A tryptophan on a beta strand is the most distinctive residue of this site, which also takes in a helix and the loop at the start of the chain. The target is an Hfq-related domain-containing protein from Cyanophyceae, possibly a single domain of it, and its partner is a helical minibinder of 91 residues. Every structure and binding outcome here comes from a computer model, with nothing measured in the laboratory.

The target sequence is: MAITDFDTSLPSIRQVQNLIKQAAALDFKLVTGDLIKGRILWQDPDCICVVDENSQQITIWKSAIAYFKSVNG

The binder starts as: SGDLEEELEGLSPEDQEEVRDLLEWYADGLDNMARFLLEQGRSRAEMRREVRRLYRMFVRSIRRQRMSPAARRVLLRQFRRHYRRLMREIA

The two are predicted to dock like this:
Amino acid sequence: MAITDFDTSLPSIRQVQNLIKQAAALDFKLVTGDLIKGRILWQDPDCICVVDENSQQITIWKSAIAYFKSVNG
Amino acid sequence: SGDLEEELEGLSPEDQEEVRDLLEWYADGLDNMARFLLEQGRSRAEMRREVRRLYRMFVRSIRRQRMSPAARRVLLRQFRRHYRRLMREIA
Repeated sequence: MAITDFDTSLPSIRQVQNLIKQAAALDFKLVTGDLIKGRILWQDPDCICVVDENSQQITIWKSAIAYFKSVNG
Repeated sequence: SGDLEEELEGLSPEDQEEVRDLLEWYADGLDNMARFLLEQGRSRAEMRREVRRLYRMFVRSIRRQRMSPAARRVLLRQFRRHYRRLMREIA
């Protein structure tokens, strides 16, 4: 289904899923200007759940993310 | 499993691919939550409670997914089977 809420054909969504599998350390820059450092625990159509440096779970609406980048490669 | 492949046979190739991907991704989320809680030293009761909460949230997300009713039924059934297996491992 090309028009699903969780469109599994999108390269960006697949990239996130690969990063989850790798437990990749990521920096998330939010549109608010905040920086969150952590790894993604899970995703759904609207959100990602990040575990930060203090082992706190933070659910972030995907629309609030300006960009993210890998910090270990 | 063989049960997944049997249920998928009734779906279009596109629906089969979608179900496989979504099942893996939601199941990975539950597995990751359980693993995280275990690594944090949480009790088995707390792990079961948090995994169940996430499972219910994911089920609501699946019910909102724009997908064929037949594919959704397969996805929900297989996701529940995974959830039950995970909960037995936690117990």

In the starting model, the binder's second helix lies along the site. Its W25 nestles among target F6, T8, I13, R14 and Q17, while its N32, M33 and F36 cover target L41. From the third helix, binder L54, M57 and F58 surround the tryptophan, target W42. Each round mutates the best binder so far, called the parent, and compares the result with it.

What happens with L54→E + Q65→E, in the third helix and the loop after it? The pair is predicted to destabilize the complex severely, and no reliable pose emerges. In the parent, L54 rests on target W42, and Q65 lies against target F6 and hydrogen-bonds to its backbone. Charges beside these aromatic rings may be costly, though the two effects cannot be separated.

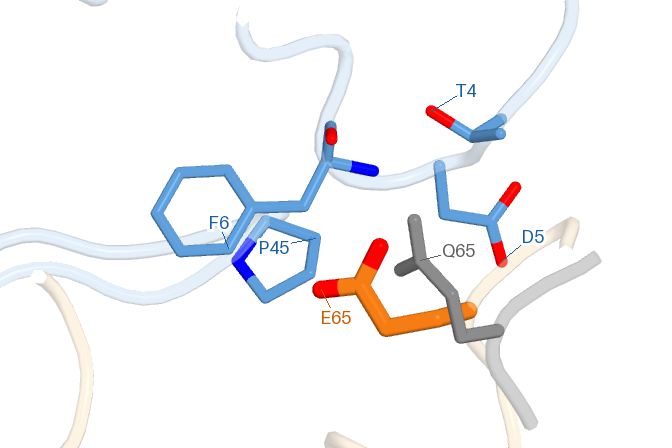
Q65→E near target T4, D5, F6 and P45, overlaid on the parent's pose, with the old side chain gray, the new one orange and target residues blue. Throughout, dashed lines are the polar contacts of just the one model drawn; the description keeps to bonds found in a majority of the models.

How does the second helix take N32→D + F36→K? The variant scores far below the parent and cannot be placed with confidence. N32 hydrogen-bonds to the backbone of target L41, and F36 covers target L41, V51 and Q57. Aspartate lacks asparagine's hydrogen-bond donor and lysine brings charge to a greasy patch, so either could be responsible.

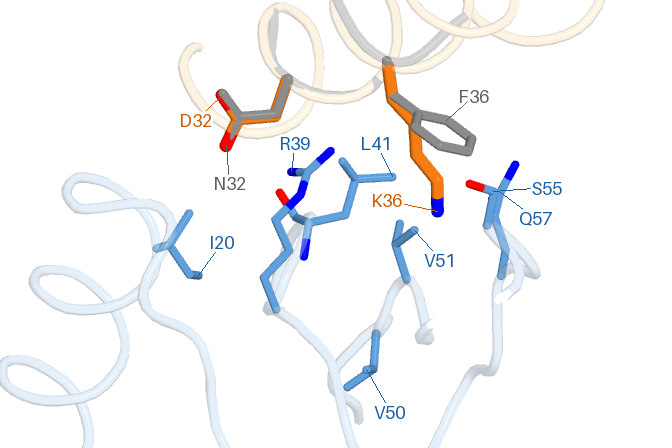
N32→D + F36→K, overlaid on the parent's pose, near target L41, V51 and Q57.

What about M33→L + Q65→E? The modelled interaction gets weaker. L33 only grazes target L41 and Q57, where methionine fitted closely, and E65 gives up the backbone bond to target F6. Binder Y26 also leaves F6, and W25 trades target R14 for Q43 and D44, suggesting a shift in how the chains meet.

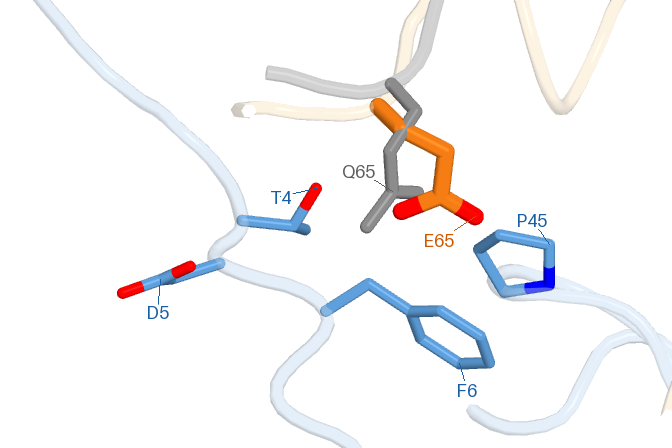
Q65→E beside target D5, F6 and P45.

Within the third helix, what does F58→M + S61→N do? It is predicted to impair binding greatly. Yet M58 still touches target W42, and N61, replacing a serine that hardly reached the target, hydrogen-bonds to D44 and rests on P45. These contacts do not explain the drop, although methionine may be a poor substitute for a ring against tryptophan.

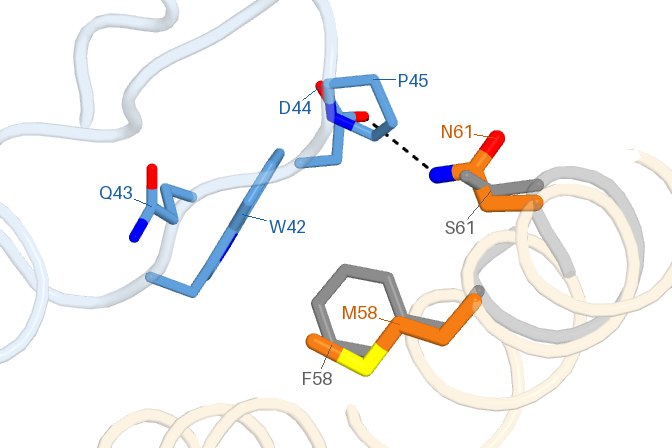
F58→M + S61→N beside target W42, D44 and P45.

And E24→Q + S61→G, on the second and third helices? This design scores below the parent. Neutral Q24 cannot keep the salt bridge to target K21, and binder D28 loses its own bridge to that lysine. Glycine at 61 makes no lasting contact and may also loosen its helix.

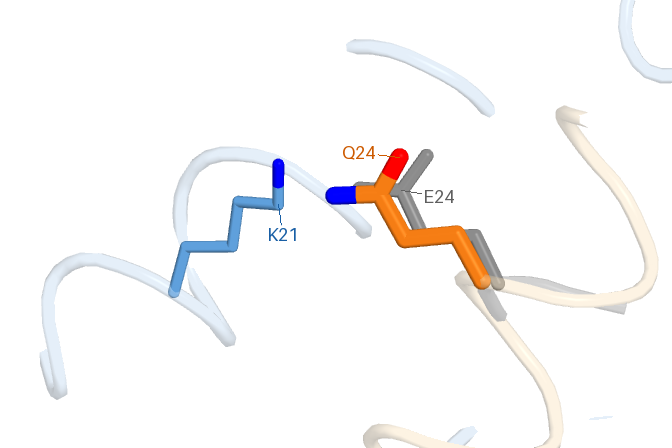
E24→Q beside target K21.

What follows from D28→I + M33→L, both in the second helix? The pair is predicted to stabilize the complex and becomes the parent. D28 had a hydrogen bond to target Q17 and a salt bridge to K21. Isoleucine instead leans on K21, whose long hydrocarbon stem can suit a nonpolar neighbor, while L33 only brushes target L41 and Q57. Neither mutation can be credited alone, but the tolerance of L33 here points toward Q65→E as the earlier problem.

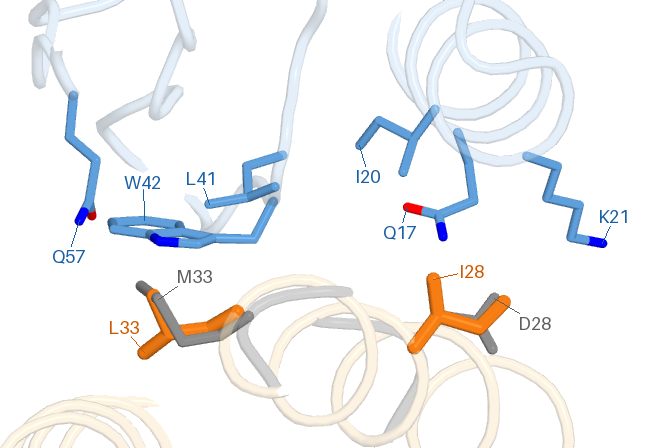
D28→I + M33→L near target Q17, K21, L41 and Q57.

How does this parent respond to L22→E + E24→D + Q65→V? The modelled interaction gets much weaker, although D24 keeps the bridge to target K21. Target F6 loses its contact with position 22, its backbone bond to position 65 and its contact with binder Y26, while binder W25 slips off target R14. Uncovering F6 is a plausible cause.

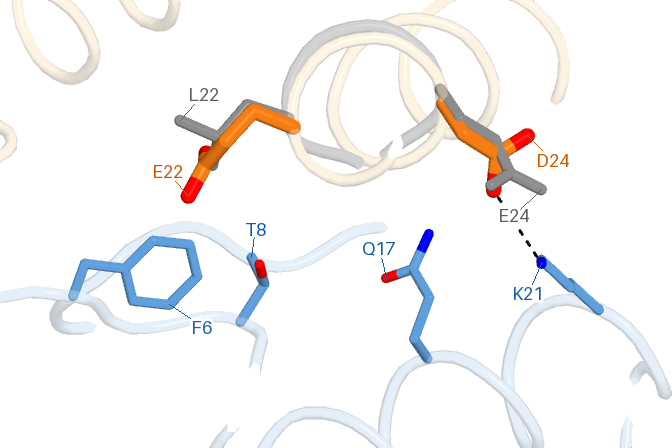
L22→E + E24→D near target F6, T8 and K21.

What comes of E18→Q + Q65→D + R81→I, spread over the second helix, a loop and the fourth helix? They are predicted to improve binding, and all three carry forward. Q18 lies on target A2 and T4 and hydrogen-bonds to T4, where glutamate had no stable contact. D65 keeps the bond to the F6 backbone and adds bonds to target T4 and the D5 backbone, despite D5's like charge. Binder E14 now reaches target M1, while position 81 stays out of contact. The gain probably comes from securing the target's opening loop, though no mutation is tested alone.

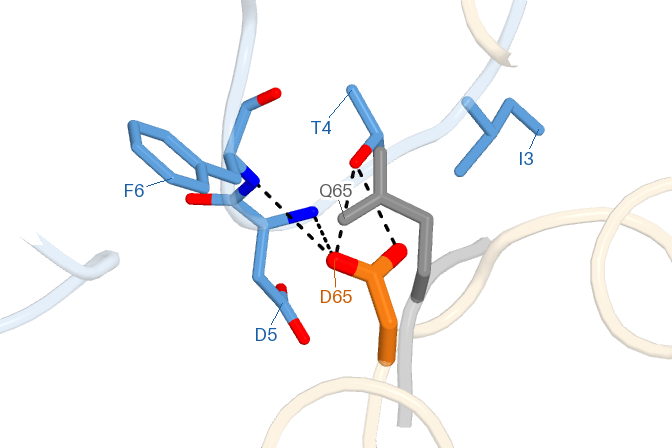
Q65→D beside target I3, T4, D5 and F6.

Where does Q18→R + W25→N + D65→M lead? The variant scores below its new parent. R18 loses target A2 and T4, and M65 exchanges the loop's hydrogen bonds for nonpolar contact with target F6 and P45. Small N25 keeps F6 and bonds to target Q43, but abandons T8, I13, R14 and Q17. Binder E14 also releases target M1, and D21 its bridge to R14, so several losses could contribute.

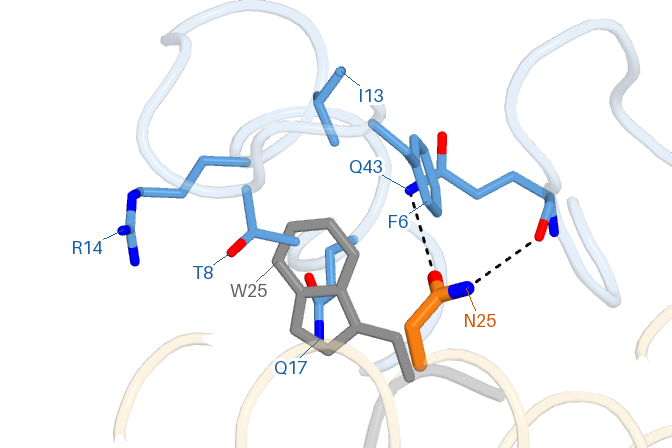
W25→N among target F6, T8, I13, R14, Q17 and Q43.

What is the effect of I28→D + S61→A? Predicted binding is about unchanged, and the parent stays. D28 recovers its salt bridge to target K21, alanine settles against target P45, and binder Q18 moves its hydrogen bond from target T4 to T8. Of the replacements tried at 61, only alanine appears without a penalty.

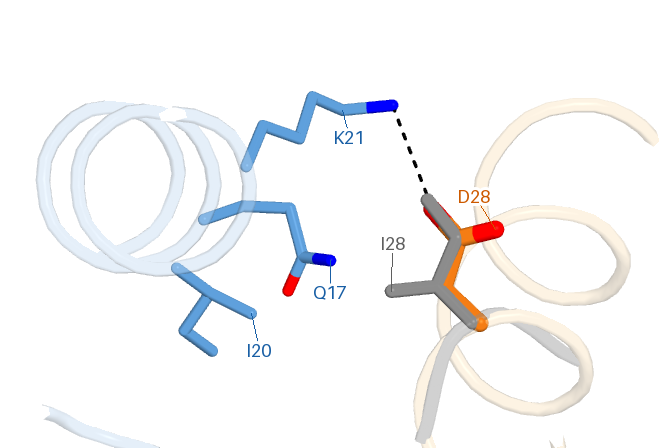
I28→D near target Q17, I20 and K21.

And with E14→G + I28→D? The variant scores level with the parent and is not kept. D28 again bridges to target K21, while glycine loses the glutamate's backbone bonds to target M1 and A2. Those bonds at the chain's very tip may be worth little.

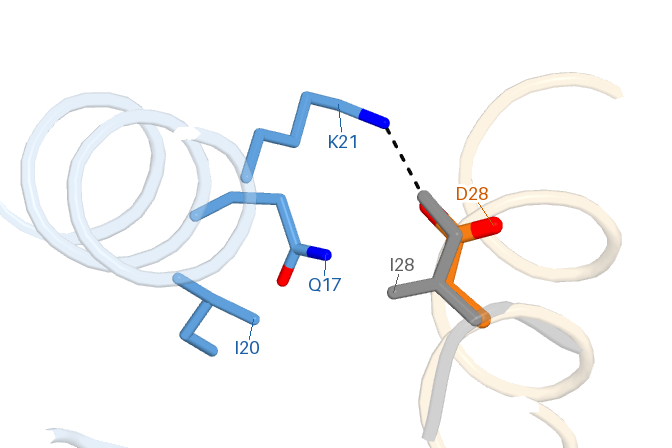
I28→D beside target K21, with Q17 and I20 nearby.

What does I28→D + L33→Q bring? The modelled interaction holds roughly steady, so the parent remains. Q33 swaps nonpolar contact with target L41 for a hydrogen bond to Q57, and D28 pairs with target K21. With three different companions, I28→D has made little difference, suggesting that this lysine accepts either a salt bridge or a nonpolar neighbor.

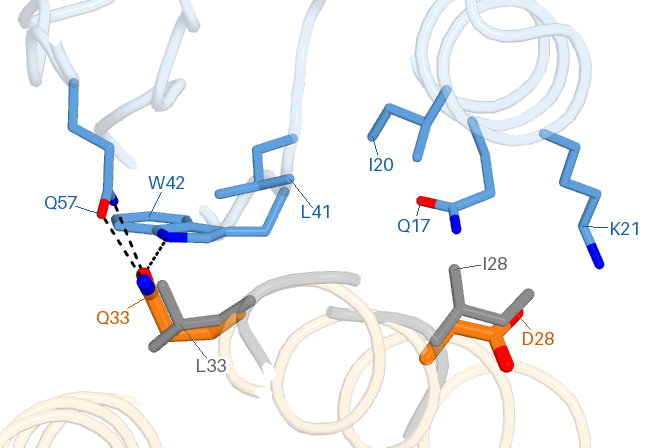
I28→D + L33→Q near target K21, L41 and Q57.

How does E24→Y + F58→Y + D65→Q fare? It is predicted to destabilize the complex sharply, leaving no trustworthy pose. The mutations remove the acid paired with target K21, add a hydroxyl to the ring against target W42 and D44, and replace the aspartate holding the target's loop. Glutamine at 65 supported a pose in earlier parents, so the tyrosines are the likelier suspects.

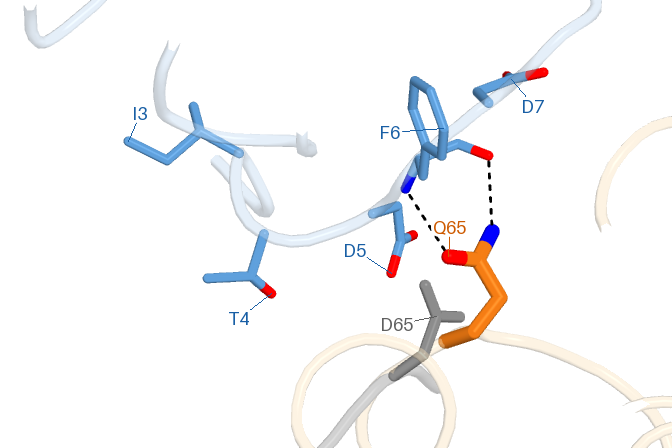
D65→Q near target T4, D5 and F6.

In the binder's loop, what does R66→K + M67→F do? Predicted binding barely moves, and the parent is retained. Lysine preserves the salt bridge to target D5 but loses arginine's backbone bond to it and its contact with I3. F67 rests on target T4, which methionine scarcely reached, so gains and losses may cancel.

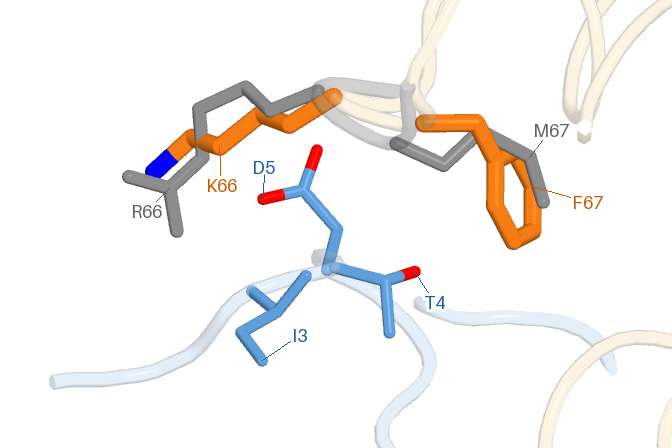
R66→K + M67→F beside target I3, T4 and D5.

What happens with D21→N + R64→E + M67→V? The design scores far below the parent. D21 hydrogen-bonded to target T8 and formed a salt bridge with R14, and asparagine keeps neither. Positions 64 and 67 lose only faint contacts, though binder E14 lets go of target M1 and Q18 loses its bond to T4. The missing charge at 21 is a likely cause, and an acid at 64 might also repel target D5.

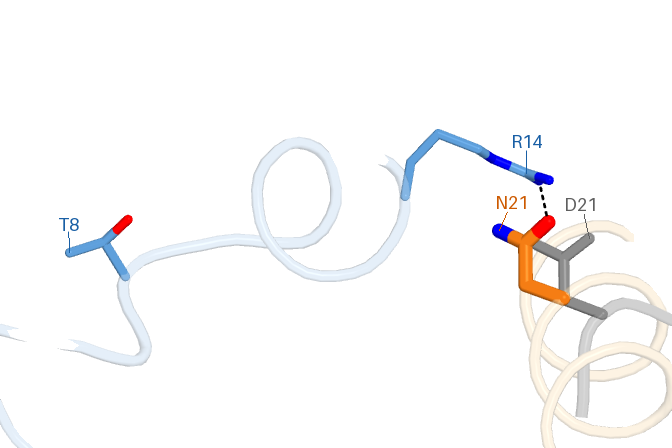
D21→N beside target T8 and R14.

What about D21→Y + L54→W, on the second and third helices? The pair is predicted to impair binding heavily, and the model finds no dependable pose. Tyrosine removes the charge facing target R14, and tryptophan may crowd target W42 where leucine fitted. Either could account for the result.

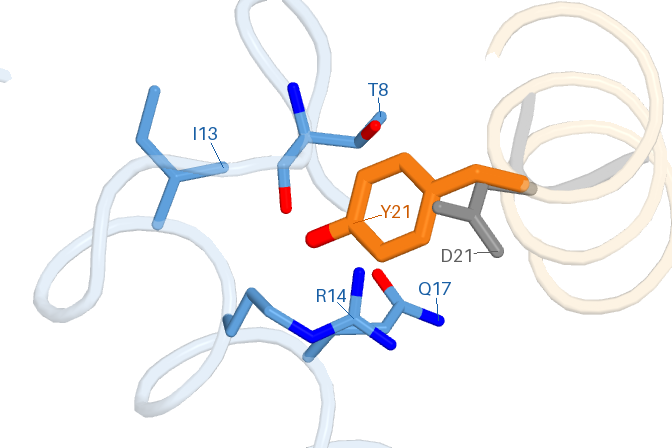
D21→Y, overlaid on the parent's pose, near target T8, I13, R14 and Q17.

The best design overall carries E18→Q + D28→I + M33→L + Q65→D + R81→I. It scores above the starting binder, and its interface is modelled with confidence.

Its sequence is: SGDLEEELEGLSPEDQEQVRDLLEWYAIGLDNLARFLLEQGRSRAEMRREVRRLYRMFVRSIRRDRMSPAARRVLLRQFRIHYRRLMREIA

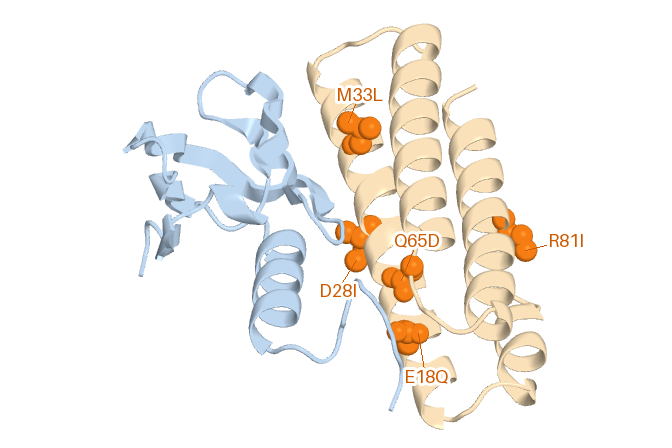
The whole final complex, with the target pale blue, the binder pale orange and side chains that differ from the start as orange spheres.

The predictions favor a binder that covers three nonpolar patches: L22, W25 and Y26 around target F6, L54 and F58 on target W42, and F36 over target L41 and V51, with N32 bonding to the L41 backbone. They also favor acids at binder 21 and 24, facing target R14 and K21. Along the target's opening loop, they prefer polar partners, with Q18 and D65 making hydrogen bonds and a positive residue at 66 meeting target D5. Binder positions 14, 28 and 33 look more flexible, and 61 seems to suit serine or alanine. Since every mutation came with others, the warnings are inferences: avoid charges on the nonpolar patches, a smaller residue at 25, substitutes for L54 or F58, loss of the acid at 21, and residues at 65 that give up the bonds to the target's backbone.